# Point mutations in a minibinder against a Spirochaetota macro domain

The target was a macro domain-containing protein from Spirochaetota, and the sequence used may represent a single domain of it. The site, made up mostly of loops, was engaged by a 63-residue helical minibinder.

Target sequence: MIEIIQGNLLKQPAEVLVNPINADIIYDKGIPFFIKKIGGDEIEKEAVKYFPAKLGDVFVTKAGALQAKYVIHIVNRQFSKRTSYVLLQKSMCRVFEKAADLNVKDMAIPPIYNRFSPEITARILTDALQESFSLYPKLKNIRIYIVIFDREAYQIFYHVFKNSFPDLVKDIQSQ

Starting binder sequence: SAKEKEMIELAKKTLEQDPAFKAYYDAFKAAHGGNPALDEDEEIMQIYRRWAVEKGIPVPDDD

The site included target residues Asn22 to Lys29, Glu44 to Ala53 and Arg77 to Lys81. In the starting model, binder helix 3 lay against target Asp24, Ile26, Phe51 and Phe79, with further contacts from the other helices and the C-terminal tail. All structures and changes in binding were computed, and none was tested experimentally. Each mutation was made in the parent sequence, meaning the best design at that point, and compared with it.

## 1. D62E

D62E, in the binder's tail, left predicted binding essentially unchanged. Asp62 had packed against target Phe79 and hydrogen-bonded to the backbone of Phe79 and Ser80. The longer glutamate instead formed a salt bridge with target Arg115, apparently an even exchange, and was not kept.

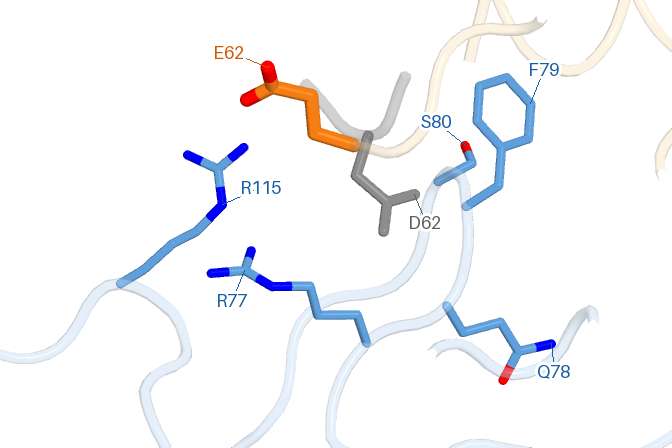
D62E beside target Phe79, Ser80 and Arg115, with the old side chain in gray, the new one in orange and target residues in blue. These views use one predicted model apiece and draw its polar contacts as dashes; the text goes by what most predictions agree on, which may be fewer bonds.

## 2. D62Y

With D62Y, predicted binding was improved. Tyrosine gave up the aspartate's bonds to the target backbone but hydrogen-bonded to target Asn22 and Asp24, packing against both and against Arg77, Gln78 and Phe79. A ring tipped with a hydroxyl probably suited this partly polar surface by bridging two target segments. D62Y was carried forward.

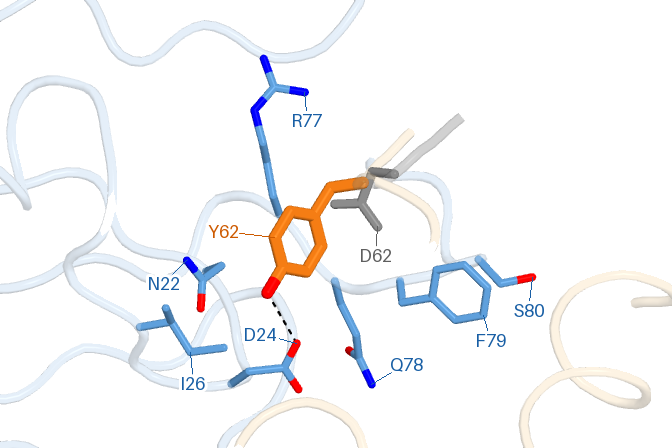
D62Y among target Asn22, Asp24 and Arg77 to Ser80.

## 3. M45F

M45F, in binder helix 3, scored far below the parent sequence. Met45 had rested on target Phe79, whereas the mutant could not be placed reliably on the target. A rigid ring may not fit where the flexible methionine did.

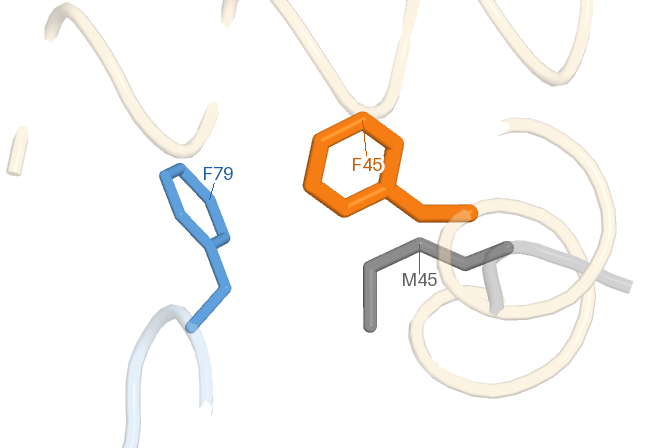
M45F next to target Phe79.

## 4. R50Q

The helix 3 mutation R50Q was predicted to be very harmful. Binder Arg50 had hydrogen-bonded to the backbone of target Asp24 and Ile25 while lying against Asp24, Ile26 and Phe51. Glutamine is shorter and uncharged, and presumably could not replace this anchor, although the mutant model was too uncertain to interpret.

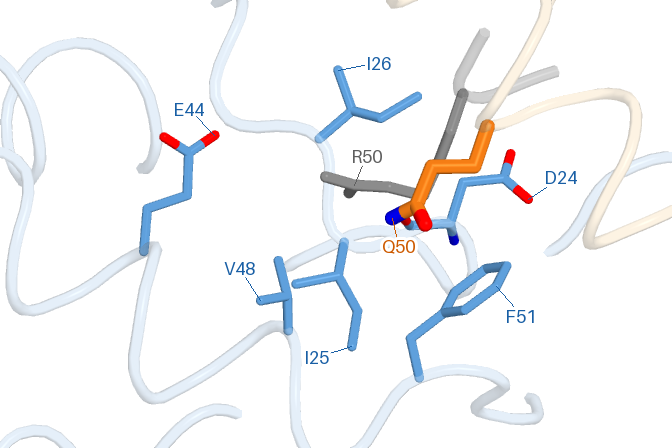
R50Q with target Asp24, Ile25, Ile26, Glu44 and Phe51.

## 5. G34V

G34V, in the loop after binder helix 2, scored about level with the parent sequence. Both glycine and valine only grazed target Pro52. A new contact between binder Phe28 and target Val48 brought no evident benefit, and Gly34 was retained.

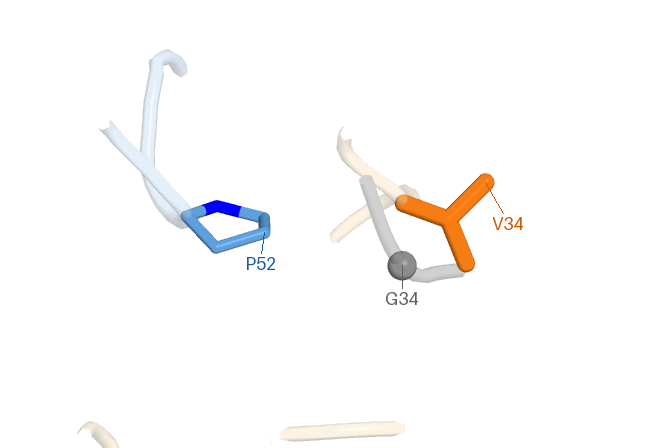
G34V near target Pro52.

## 6. M7Q

M7Q, in binder helix 1, reduced predicted binding. Glutamine still touched target Phe79, but binder Ser1 and Asn35 lost their hydrogen bonds to the target, and binder Glu4 its salt bridge to target Lys81. New packing elsewhere did not compensate. A polar amide was probably a poorer partner than methionine for the aromatic ring.

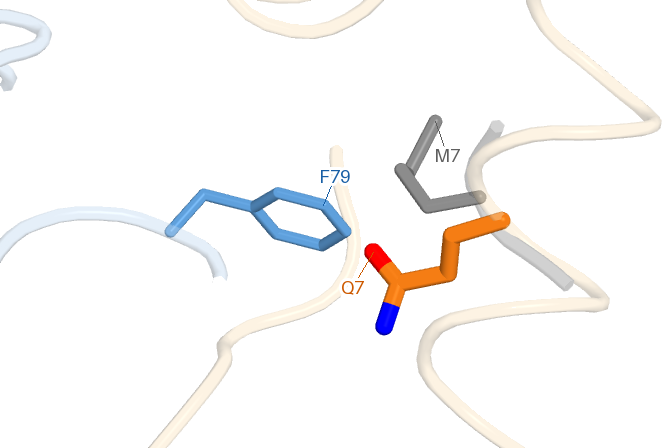
M7Q beside target Phe79, with the old binder superimposed on the new pose.

## 7. H32L

With H32L, in binder helix 2, the modelled interface improved greatly. Histidine had contacted target Val48, whereas leucine lay against target Phe51, and a nonpolar side chain plausibly matched this hydrophobic patch better. Elsewhere, binder Glu42 gained a hydrogen bond to target Gln78 and binder Arg50 a salt bridge to target Glu44, while binder Asn35 and Ala37 lost contacts. The benefit may therefore have been partly indirect. H32L joined the parent sequence.

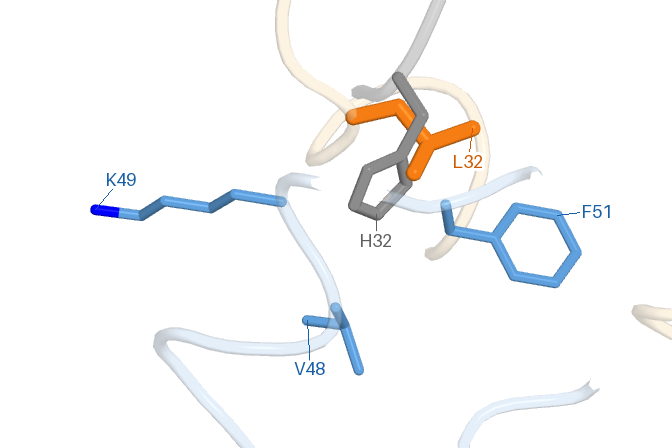
H32L with target Val48, Lys49 and Phe51.

## 8. F28Y

F28Y, also in helix 2, scored below the parent sequence. Tyrosine kept the contact with target Phe51 and added Pro52. Binder Asn35 and Ala37 regained their contacts, but binder Glu42 lost its hydrogen bond to target Gln78. These changes did not clearly explain the result; placing a hydroxyl against a nonpolar surface may have been costly.

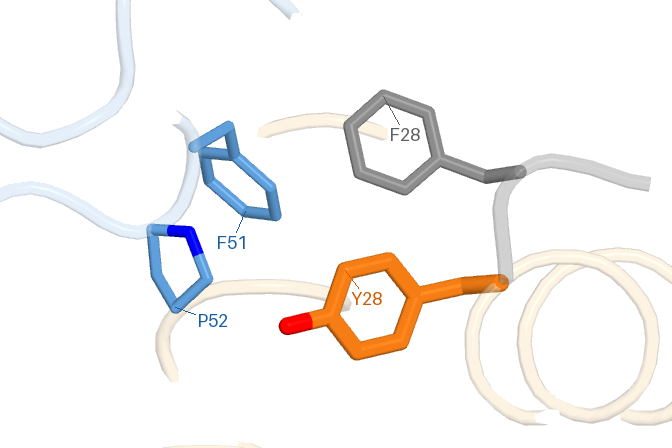
F28Y beside target Phe51 and Pro52.

## 9. V53K

V53K, in binder helix 3, was predicted to be harmful. Like valine, lysine packed against target Ile26 and Asp28, and it added a salt bridge to Asp28. That ion pair perhaps failed to repay the cost of holding a flexible, charged chain beside the isoleucine.

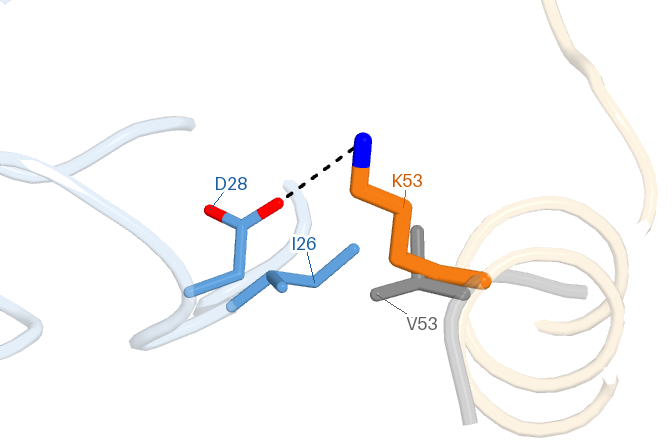
V53K with target Ile26 and Asp28.

## 10. Y62L

Y62L sharply reduced predicted binding. Leucine preserved the tail's packing against target Arg77, Gln78 and Phe79 but lost the hydrogen bonds and packing with target Asn22 and Asp24. Hydrophobic bulk alone thus appeared insufficient at this position.

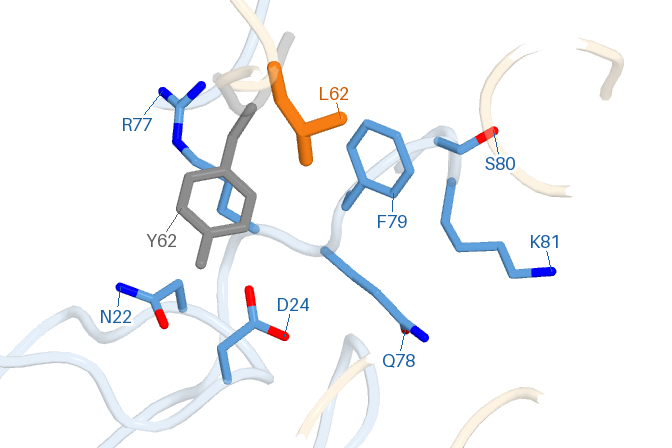
Y62L among target Asn22, Asp24 and Arg77 to Lys81.

## 11. M45L

With M45L, the modelled interface deteriorated. Leucine still met target Phe79, and binder Gln46 gained a contact with target Pro52, so the contacts offered no explanation. Together with M45F, the result suggested a preference for methionine's slender, unbranched shape.

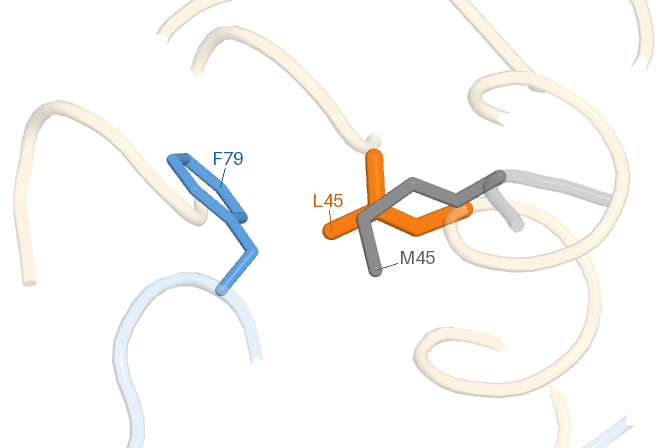
M45L next to target Phe79.

## 12. E43A

E43A, in binder helix 3, scored above the parent sequence. Glutamate had lain against target Phe51, whereas alanine only brushed Phe51 and Pro52. Binder Leu38 now reached target Phe51, binder Ala37 met target Pro52, and binder Leu32 exchanged target Phe51 for Lys49. Removing a charge from the hydrophobic patch probably let these neighbours settle onto it. The mutation was carried forward.

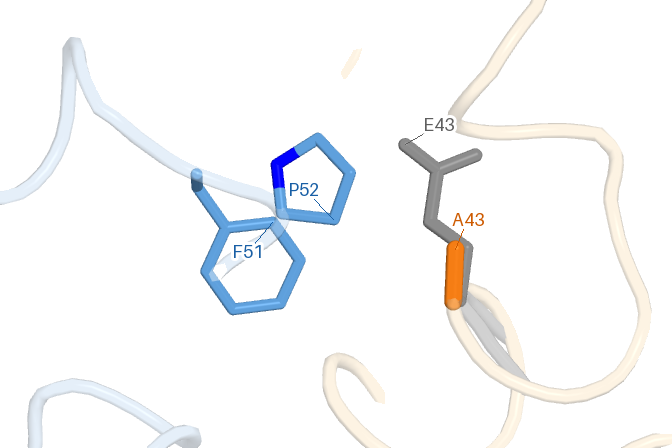
E43A beside target Phe51 and Pro52.

## 13. Y62D

The reversion Y62D reduced predicted binding. Aspartate kept the packing along target Arg77 to Phe79 and formed a salt bridge with Arg77. However, it did not reach target Asn22 or Asp24, and the backbone of binder Asp63 lost its hydrogen bond to target Arg77. Charge pairing seemed to be worth less than tyrosine's span across the site.

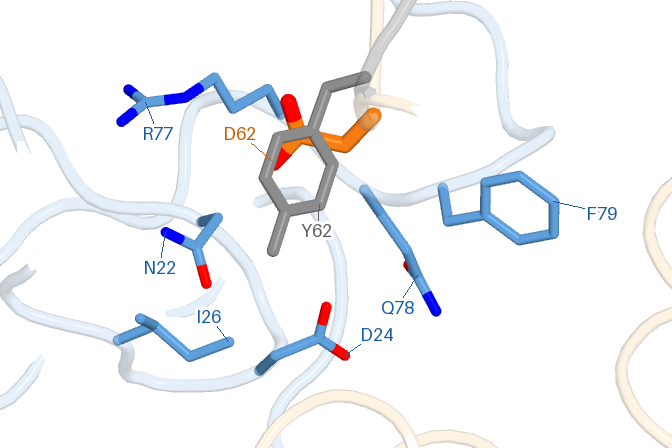
Y62D with target Asn22, Asp24 and Arg77 to Phe79.

## 14. I47V

I47V, in binder helix 3, was predicted to be harmless but offered no clear gain. The smaller valine maintained the contact with target Phe51, which binder Leu32 now also touched, perhaps making up for the lost bulk. Ile47 stayed in the parent sequence.

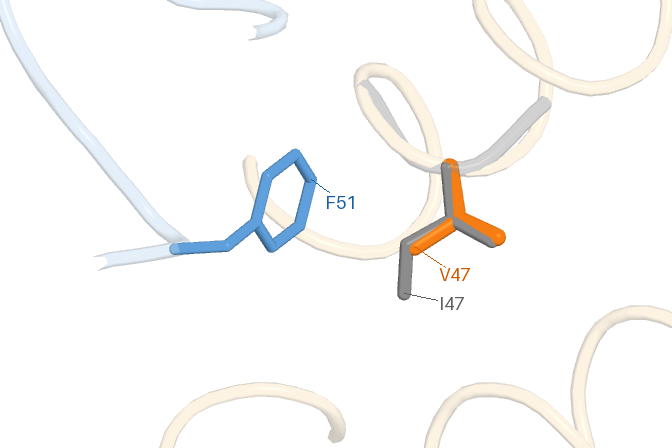
I47V next to target Phe51.

## 15. I47W

I47W caused the modelled interface to deteriorate severely. Tryptophan also contacted target Phe51, and the loss of packing between binder Leu32 and target Val48 seemed small for so large an effect. Since valine was tolerated, crowding by the indole ring was a plausible cause.

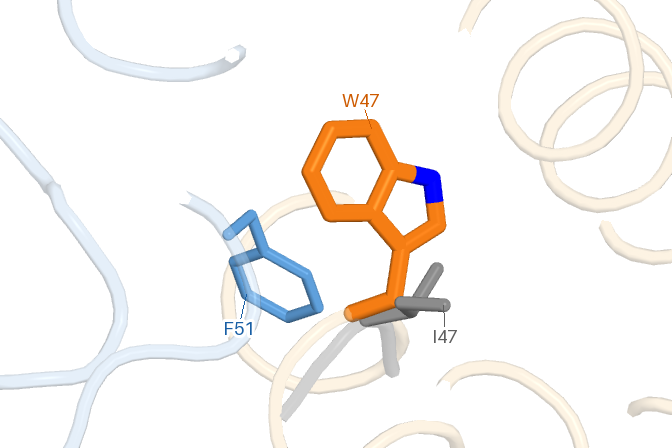
I47W beside target Phe51.

## 16. R50N

R50N scored far below the parent sequence. The arginine's hydrogen bonds to the backbone of target Asp24 and Ile25 disappeared, as did its salt bridge with target Glu44. The binder adopted a different pose, with Asn50 against target Gly30 and Phe34. As with glutamine, a shorter neutral amide apparently could not hold the original arrangement.

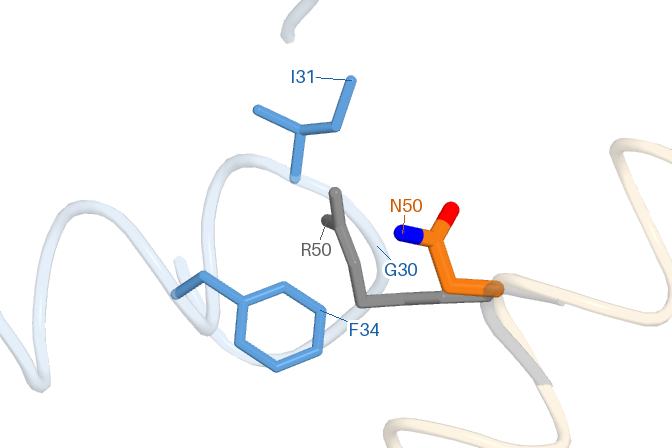
R50N with target Gly30, Ile31 and Phe34, the old binder being superimposed on the new pose.

## 17. K3D

With K3D, in binder helix 1, predicted binding was about unchanged. Lysine and aspartate each made only marginal contact with target Phe79 and Ser80, which probably explained why reversing the charge mattered little. The mutation was not adopted.

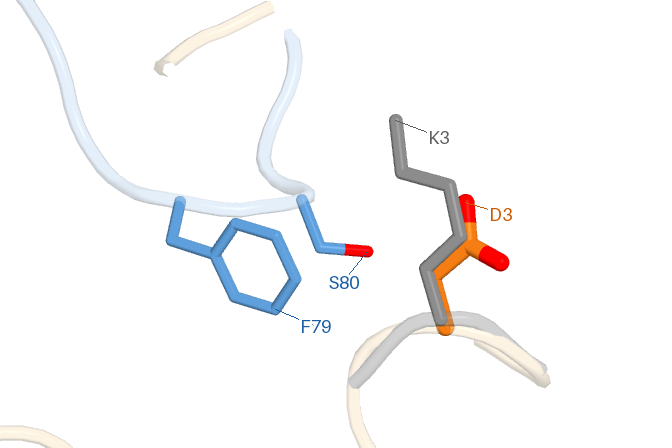
K3D near target Phe79 and Ser80.

## 18. Y62W

Y62W was predicted to be harmful. Tryptophan packed broadly against target Asn22, Ile26 and Arg77 to Phe79, and it hydrogen-bonded to target Asp24 but not to Asn22. The indole can donate a hydrogen bond, whereas tyrosine's hydroxyl can both donate and accept, which may explain the difference. Tyr62 was retained.

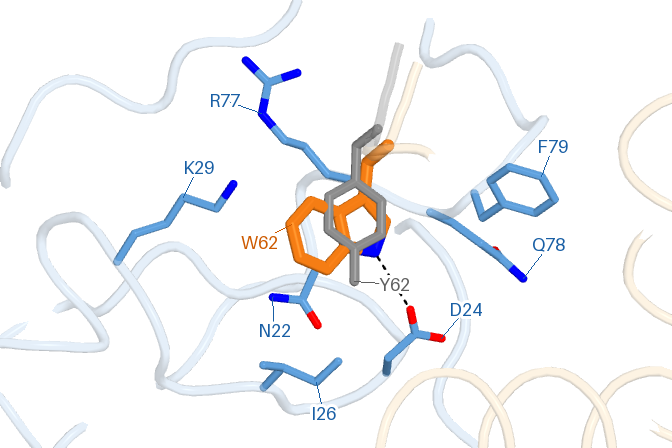
Y62W among target Asn22, Asp24, Ile26 and Arg77 to Phe79.

## The resulting design and the preferences of the site

The best design was H32L+E43A+D62Y, which had a confidently modelled interface and scored far above the starting binder.

Final binder sequence: SAKEKEMIELAKKTLEQDPAFKAYYDAFKAALGGNPALDEDEAIMQIYRRWAVEKGIPVPDYD

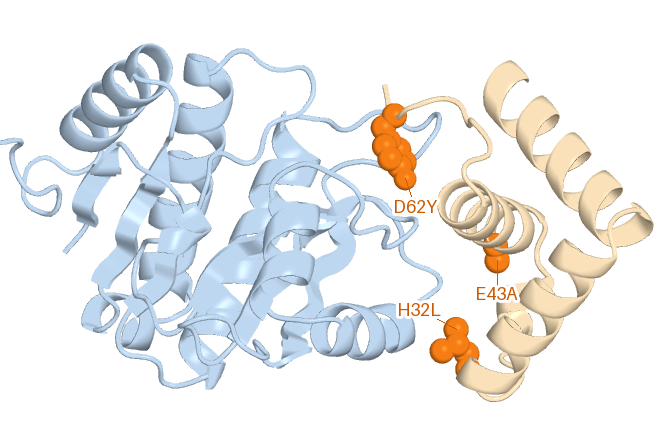
The whole final complex, with the target in pale blue, the binder in pale orange and side chains that differ from the start as orange spheres.

The predictions favor two binder anchors that combine packing with polar bonds: arginine at position 50, reaching target Glu44 and the backbone of Asp24 and Ile25, and tyrosine at position 62, linking target Asn22 and Asp24 to the Arg77 to Phe79 loop. Binder Gln46 and Arg49 also made polar contacts in this region but were not varied.

Around target Val48, Phe51 and Pro52, the predictions favor nonpolar binder side chains of fitting size: Phe28, Leu32, Ala43, and isoleucine or valine at position 47. They also favor methionine at binder positions 7 and 45, against target Phe79, and valine over lysine at position 53, against target Ile26. The peripheral binder positions 3 and 34 were indifferent to the mutations tried.

The models argue against short amides at binder position 50, against leucine, tryptophan or an acid at 62, and against larger rings at 45 or 47. They likewise disfavor added polarity beside the target's hydrophobic residues, even where it creates a new salt bridge.